Scientist: The target is a DNA-binding response regulator from Runella, possibly just one domain of it, and the binder is a 65-residue minibinder.

Target: MINTIIVDDHTLFNNGLCLILNESHQFNVIEQVYDSRQAYSKCFLLRPALVILDYNMPYLNGLEVTKQIKALPYGCKVVVVSMYADGKELSLLQEIGVDGYVAKTTASPLLVDALSRTLKGERLFITDTFGKTVASENKQQLTKRETQVLELEQEQYTTLQIASALALSVYTVETHQKNIRQKMNIK

Starting binder: QSFPMNEEQFKNFSPKMFKLMKEGFEEDMTELIKNMKDPKLKRQYEKMWEKIKKQMEKMLKKKEQ

Here is the predicted structure of the unmutated complex.
Amino acid sequence: MINTIIVDDHTLFNNGLCLILNESHQFNVIEQVYDSRQAYSKCFLLRPALVILDYNMPYLNGLEVTKQIKALPYGCKVVVVSMYADGKELSLLQEIGVDGYVAKTTASPLLVDALSRTLKGERLFITDTFGKTVASENKQQLTKRETQVLELEQEQYTTLQIASALALSVYTVETHQKNIRQKMNIK
Amino acid sequence: QSFPMNEEQFKNFSPKMFKLMKEGFEEDMTELIKNMKDPKLKRQYEKMWEKIKKQMEKMLKKKEQ
Repeated sequence: MINTIIVDDHTLFNNGLCLILNESHQFNVIEQVYDSRQAYSKCFLLRPALVILDYNMPYLNGLEVTKQIKALPYGCKVVVVSMYADGKELSLLQEIGVDGYVAKTTASPLLVDALSRTLKGERLFITDTFGKTVASENKQQLTKRETQVLELEQEQYTTLQIASALALSVYTVETHQKNIRQKMNIK
Repeated sequence: QSFPMNEEQFKNFSPKMFKLMKEGFEEDMTELIKNMKDPKLKRQYEKMWEKIKKQMEKMLKKKEQ
């Protein structure tokens, strides 16, 4: 059983994840931390093998807490969970050596699997954007038209050229582009 | 156990980040020591905490300069 600390100020998610992990028979949640300022001291005192932490927290965000935990002299694995997959968050976390990154909308069996694989040494970055992630259930699935628009954007077509190529109005293409950005959490 | 601050990783701490960590650490250690019933263990933790506080204060002064 892997001794685990959860750091998340969102009480419902923190408590829900605790139940999921303890019921898996693979993880033992030894502490739930709701205040980011206490994450370092709890890891110092309790020496978990795994820390799961939220990105957006009052006082210290997930990047700052990851830096603190990685300063500990033992090999604590750190997995950040975030409400939306965010490429900027992920890039910053990768620079400081985060061990994994998982969207909070990830289904429970996939989340447990991702944590297990991270402990075996895989660096897993599970998002619903950019097609490089483990598929997860969420609202970010693109429609057929949105997929066609995205493919042409990636080929450097302008909005006007996309409208012409797909026989759509510029307004309709712009609506698809807006929906794509929302679904992929990019600007 | 010794204070496990990696000096290389410490260079990436902002003064704000380190100060907030120190505040949370002080709160946790104060509560832990207060609730200890074994006087030998309590004294061991008090000594460890004094060493840690000294080191954190020294590091914070470095970051603020």

What is the site like?

Colleague: It is mostly helical. Target Y40, F44 and L45 offer a hydrophobic surface beside polar R37, Q38, S41 and K42. Another helical stretch supplies E64, K67, Q68 and A71, and loops add Y59, L60, L72 and P73. The binder meets them mainly with its opening loop and first helix. All the structures and binding changes here are a model's predictions, and none is an experimental observation.

Scientist: How does M17->F fare, in the binder's first helix?

Colleague: It is predicted to destabilize the complex greatly. The methionine lies against target L60, E64 and K67, with a backbone hydrogen bond to Q68. With phenylalanine, no reliable binding arrangement emerges. A rigid ring may not fit where a flexible chain does.

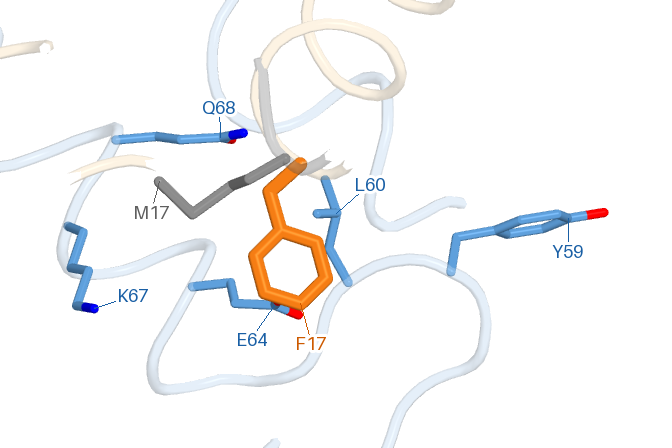
M17->F overlaid on the earlier pose near target L60, E64, K67 and Q68, with the old side chain gray, the new one orange and target residues blue. Dashes in these pictures mark polar contacts in a single prediction; the description keeps to bonds found in a majority of the models.

Scientist: What about P4->I, in the opening loop?

Colleague: That comes out ahead in the prediction and becomes the working design. Proline rests on target F44, L72 and P73, whereas isoleucine contacts Y40 and makes a backbone hydrogen bond to it. Replacing proline frees a backbone NH and loosens the loop, which may outweigh losing binder Q9's hydrogen bond to the target K70 backbone.

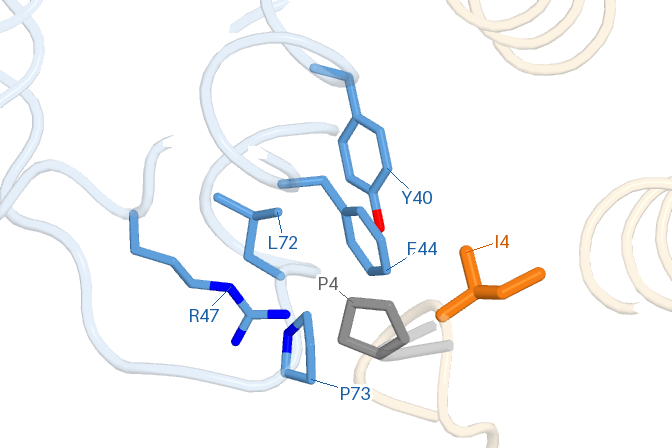
P4->I beside target Y40, F44, L72 and P73.

Scientist: And L20->G, in the first helix?

Colleague: It is computed to be strongly favorable, so the working design now carries P4->I/L20->G. Leucine sits against target R37, Y59 and L60, while glycine only grazes R37 and L60. However, binder K16 gains contact with target L60 and E64, and binder E23 forms a salt bridge with R37. Removing bulk probably lets the helix settle closer.

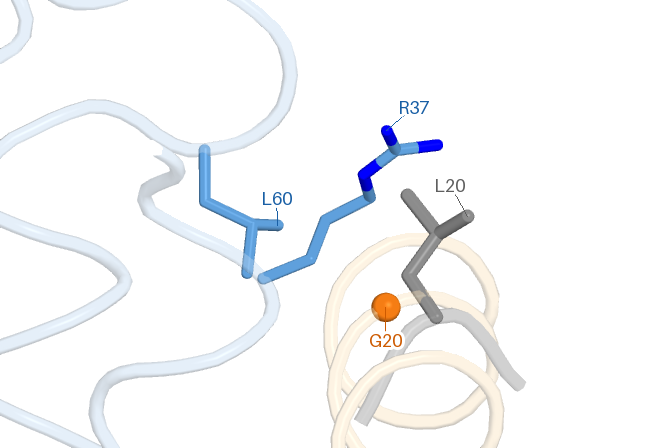
L20->G near target R37 and L60, with the old binder overlaid on the new pose.

Scientist: What does M17->E do?

Colleague: This candidate falls far behind in the prediction. Methionine now contacts target E64 and K67 and keeps its backbone bond to Q68, but glutamate yields no trustworthy pose. Burying a negative charge beside E64 is plausibly costly, even with K67 nearby.

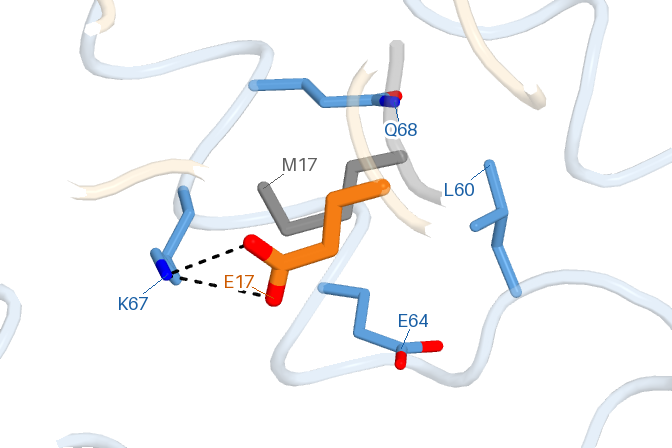
M17->E among target L60, E64, K67 and Q68.

Scientist: How about S2->E, near the binder's N-terminus?

Colleague: It is computed to be unfavorable. Neither serine nor glutamate touches the target consistently, so the contacts don't explain the loss.

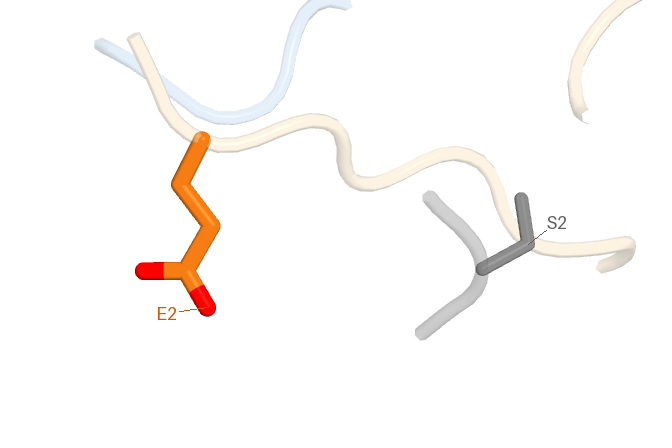
S2->E with the old binder overlaid on the new pose and no target residue near enough to draw.

Scientist: And M5->F, in the same loop?

Colleague: The prediction is essentially unchanged, and methionine stays. It touches target Y40 and A71, whereas phenylalanine rests on F44. Binder I4 loses its Y40 bond and F44 contact, and binder N6 loses a backbone bond to A71. The new aromatic contact may just offset those losses.

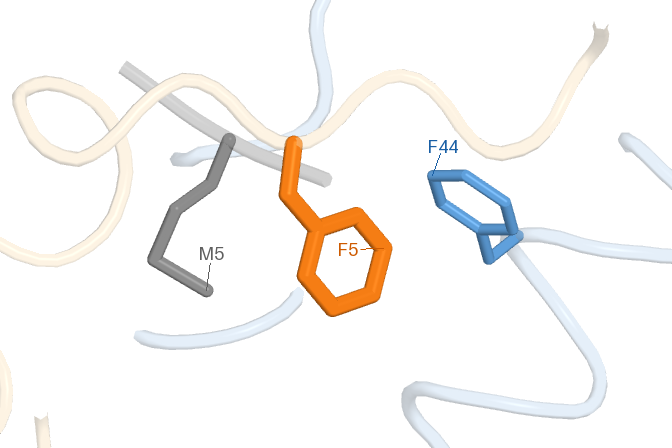
M5->F beside target F44, with the old binder overlaid on the new pose.

Scientist: What happens with K16->L, in the first helix?

Colleague: The complex is predicted to be greatly destabilized. Lysine lies along target L60 and E64, forms a salt bridge with E64 and hydrogen bonds to the Y59 backbone. Leucine keeps only the L60 contact, which suggests that the charged tip matters and hydrophobic packing cannot replace it.

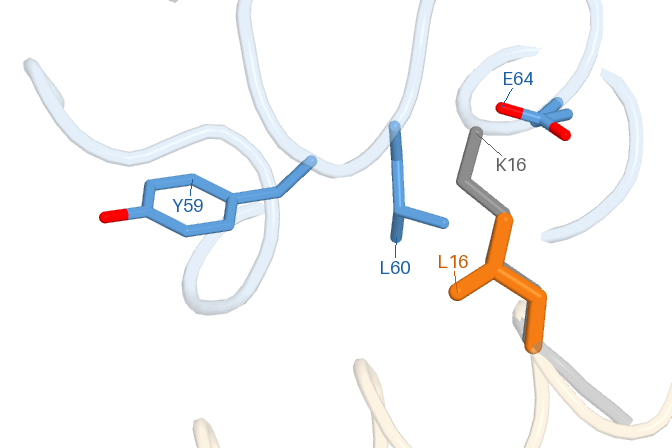
K16->L near target Y59, L60 and E64.

Scientist: And M21->S, further along that helix?

Colleague: It is computed to be highly unfavorable. Methionine leans on the ring of target Y40, and with serine the model cannot place the binder confidently. A short polar side chain probably leaves that hydrophobic surface poorly covered.

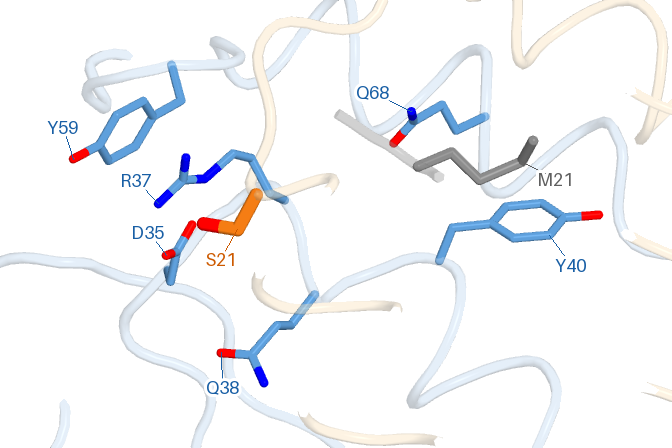
M21->S overlaid on the earlier pose near target R37, Q38, Y40 and Q68.

Scientist: How does E27->R do, also in the first helix?

Colleague: It comes out behind in the prediction. Glutamate just brushes target Q38. Arginine packs against Q38, hydrogen bonds to it and forms a salt bridge with target D35, but also brings positive charge close to R37. Binder I4 and M5 lose their hold on target Y40 and F44. Repulsion and those losses may outweigh the new bonds.

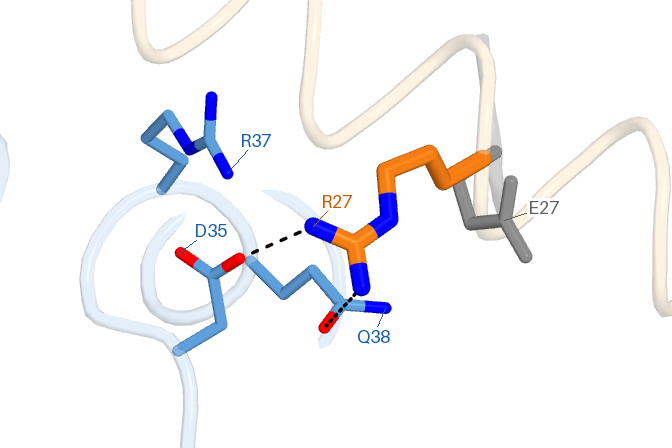
E27->R beside target D35, R37 and Q38.

Scientist: What about Q9->V, in the opening loop?

Colleague: It comes out about level in the prediction and is not kept. Glutamine rests on target A71, which valine scarcely reaches. The binder shifts, bringing its F10 onto target Y40 and its E23 against R37, while its I4 and M5 lose contacts with Y40 and F44. The exchange appears to balance.

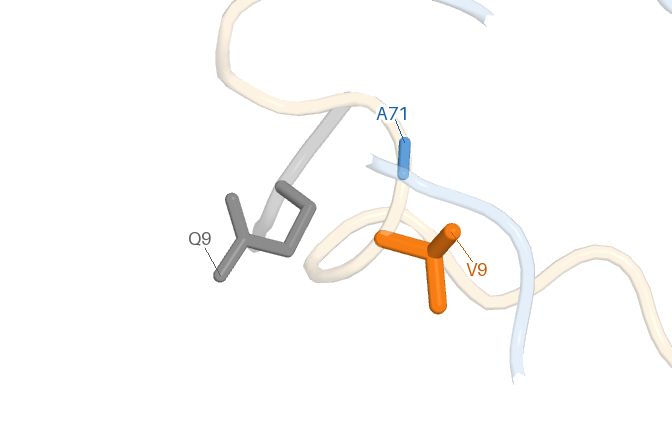
Q9->V near target A71, with the old binder overlaid on the new pose.

Scientist: And its neighbor, E8->Y?

Colleague: That is computed to be roughly neutral, so glutamate stays. Neither residue has a lasting target contact. Binder I52 slips off target F44, with little apparent cost.

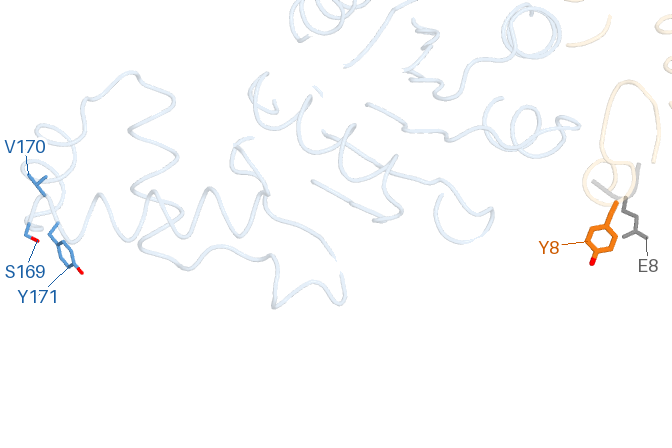
E8->Y with target S169, V170 and Y171.

Scientist: What does F13->L do, just before the first helix?

Colleague: It is predicted to destabilize the complex substantially. Phenylalanine covers target Q68 and A71, while leucine contacts K67 and Q68. Binder K16 also loses packing on target E64, binder G24 its backbone bond to S41, and binder I52 its F44 contact. The broad ring may help seat the whole helix.

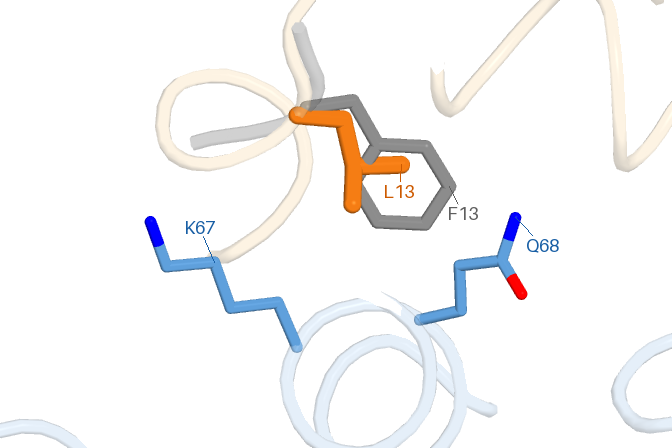
F13->L near target K67 and Q68, with the old binder overlaid on the new pose.

Scientist: How about G24->Y, in the first helix?

Colleague: The prediction puts it far behind. Glycine comes close enough to target S41 for a backbone hydrogen bond, and tyrosine gives no dependable pose. There is probably no room for a large ring at such a close approach.

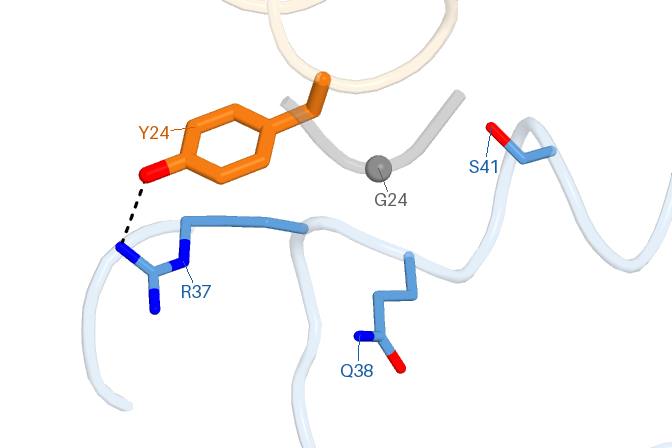
G24->Y beside target R37, Q38 and S41.

Scientist: And next door, F25->W?

Colleague: This mutation is computed to be very unfavorable. Phenylalanine nestles against target Y40, S41 and F44. Tryptophan keeps all three and reaches L45, but binder G24 loses its S41 bond and binder I52 leaves F44. The larger ring may wedge the surfaces apart, so touching more residues need not mean fitting better.

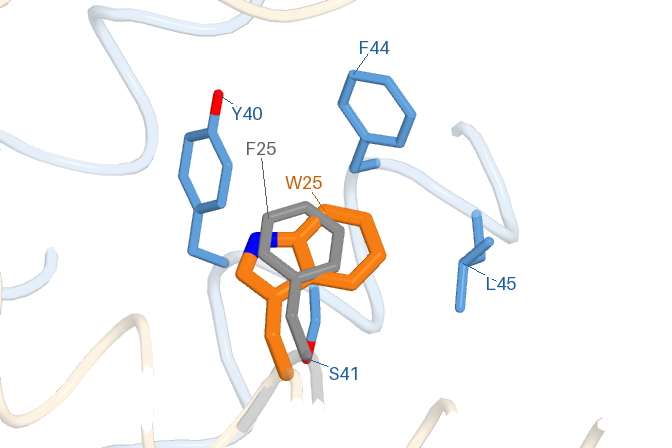
F25->W among target Y40, S41, F44 and L45.

Scientist: What happens with G20->D?

Colleague: A large destabilization of the complex is predicted. Aspartate presses on target R37 and L60, which glycine hardly meets, yet forms no salt bridge. Binder N12 and F13 gain contact with target K67, and binder M17 with L60, but binder K16 loses packing on L60 and E64, and binder F3 leaves F44. Since leucine also trails glycine, space seems to be what this position needs.

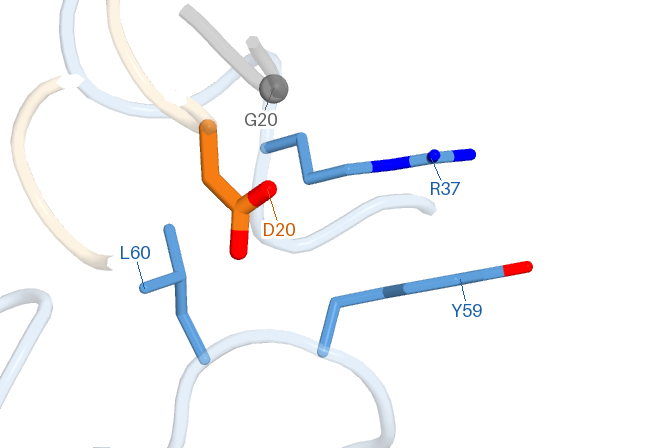
G20->D near target R37, Y59 and L60.

Scientist: And I52->F, in the binder's second helix?

Colleague: It is predicted to leave the complex about as stable, and is not carried forward. Isoleucine touches target F44, while phenylalanine has no persistent contact. Binder F10 and F13 gain target Y40 and binder E23 packs against R37, as binder I4 and M5 lose their Y40 and F44 contacts. The contact from position 52 looks dispensable.

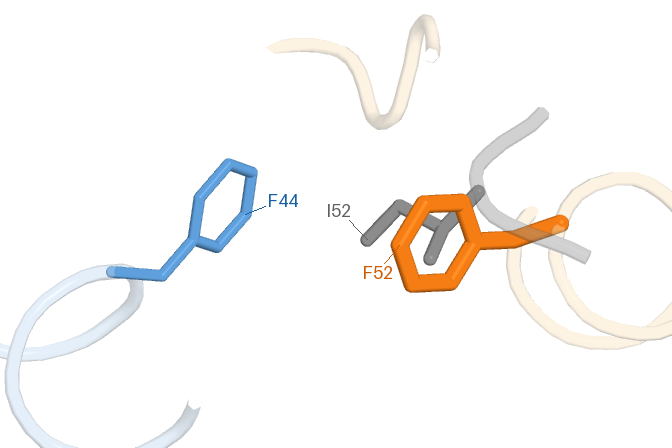
I52->F near target F44.

Scientist: How does Q9->N fare?

Colleague: It is predicted to stabilize the complex and joins the working design. Asparagine only skims target A71, where glutamine packs. Binder F3 gains target P73, and binder F10 and F13 gain Y40, while binder I4 loses its Y40 bond and binder M5 leaves Y40 and A71. The benefit may come from a rearranged loop. Still, the neutral valine candidate also brings F10 onto Y40, so the contacts explain it only partly.

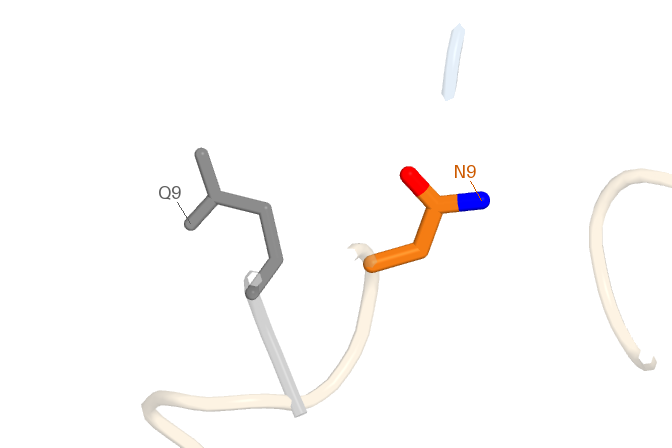
Q9->N with the old binder overlaid on the new pose and no target residue near enough to draw.

Scientist: And I4->K?

Colleague: That comes out behind in the prediction. Isoleucine now rests on target F44, whereas lysine finds no steady partner. Binder F3 loses target P73, although binder M29 gains L45. A hydrophobic side chain probably helps hold the loop against this patch.

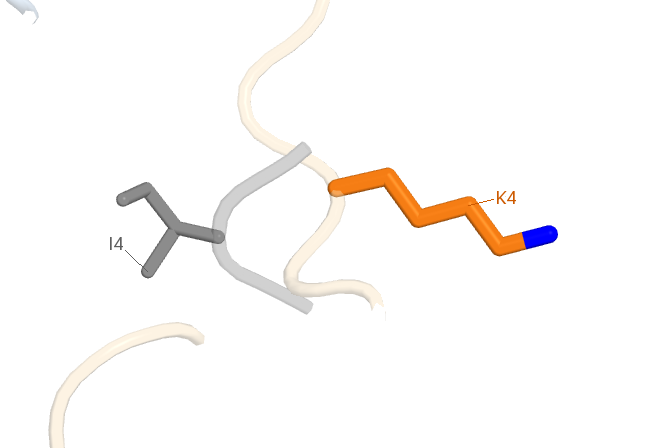
I4->K with the old binder overlaid on the new pose and no target residue near enough to draw.

Scientist: Which design is best overall?

Colleague: The one carrying P4->I/Q9->N/L20->G. It comes out far ahead of the start in the prediction, with a confidently modelled interface.

Final binder: QSFIMNEENFKNFSPKMFKGMKEGFEEDMTELIKNMKDPKLKRQYEKMWEKIKKQMEKMLKKKEQ

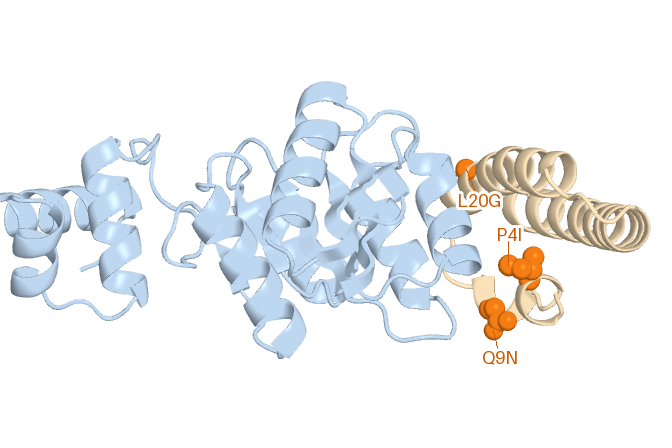
The whole final complex, with the target pale blue, the binder pale orange and the side chains at the P4->I/Q9->N/L20->G positions as orange spheres.

Scientist: So what does this target want from a binder?

Colleague: The predictions favor well-fitted hydrophobic cover for target Y40 and F44. Binder F10, F13, M21 and F25 gather on Y40, while binder F3, I4 and F25 cover F44. Among the residues compared, phenylalanine is preferred at 13 and 25, isoleucine at 4 and asparagine at 9. Flexible methionine suits both 21 and 17, the latter lying against target E64, K67 and Q68.

Around that core, they favor complementary charges. Binder K16 pairs with target E64, binder E23 with R37, and binder D28 with K42 while also hydrogen bonding to Q38 and S41. Of these three, only K16 is tested by mutation. They also favor glycine at binder positions 20 and 24, apparently so the helix can approach closely.

They argue against added bulk at binder positions 20, 24 and 25, a ring or an acid at 17, a small polar residue at 21, and lysine at 4. Losing the charge at 16 or placing arginine at 27, near target R37, is also predicted to cost stability. Close fit along the first helix appears to matter more than added contacts.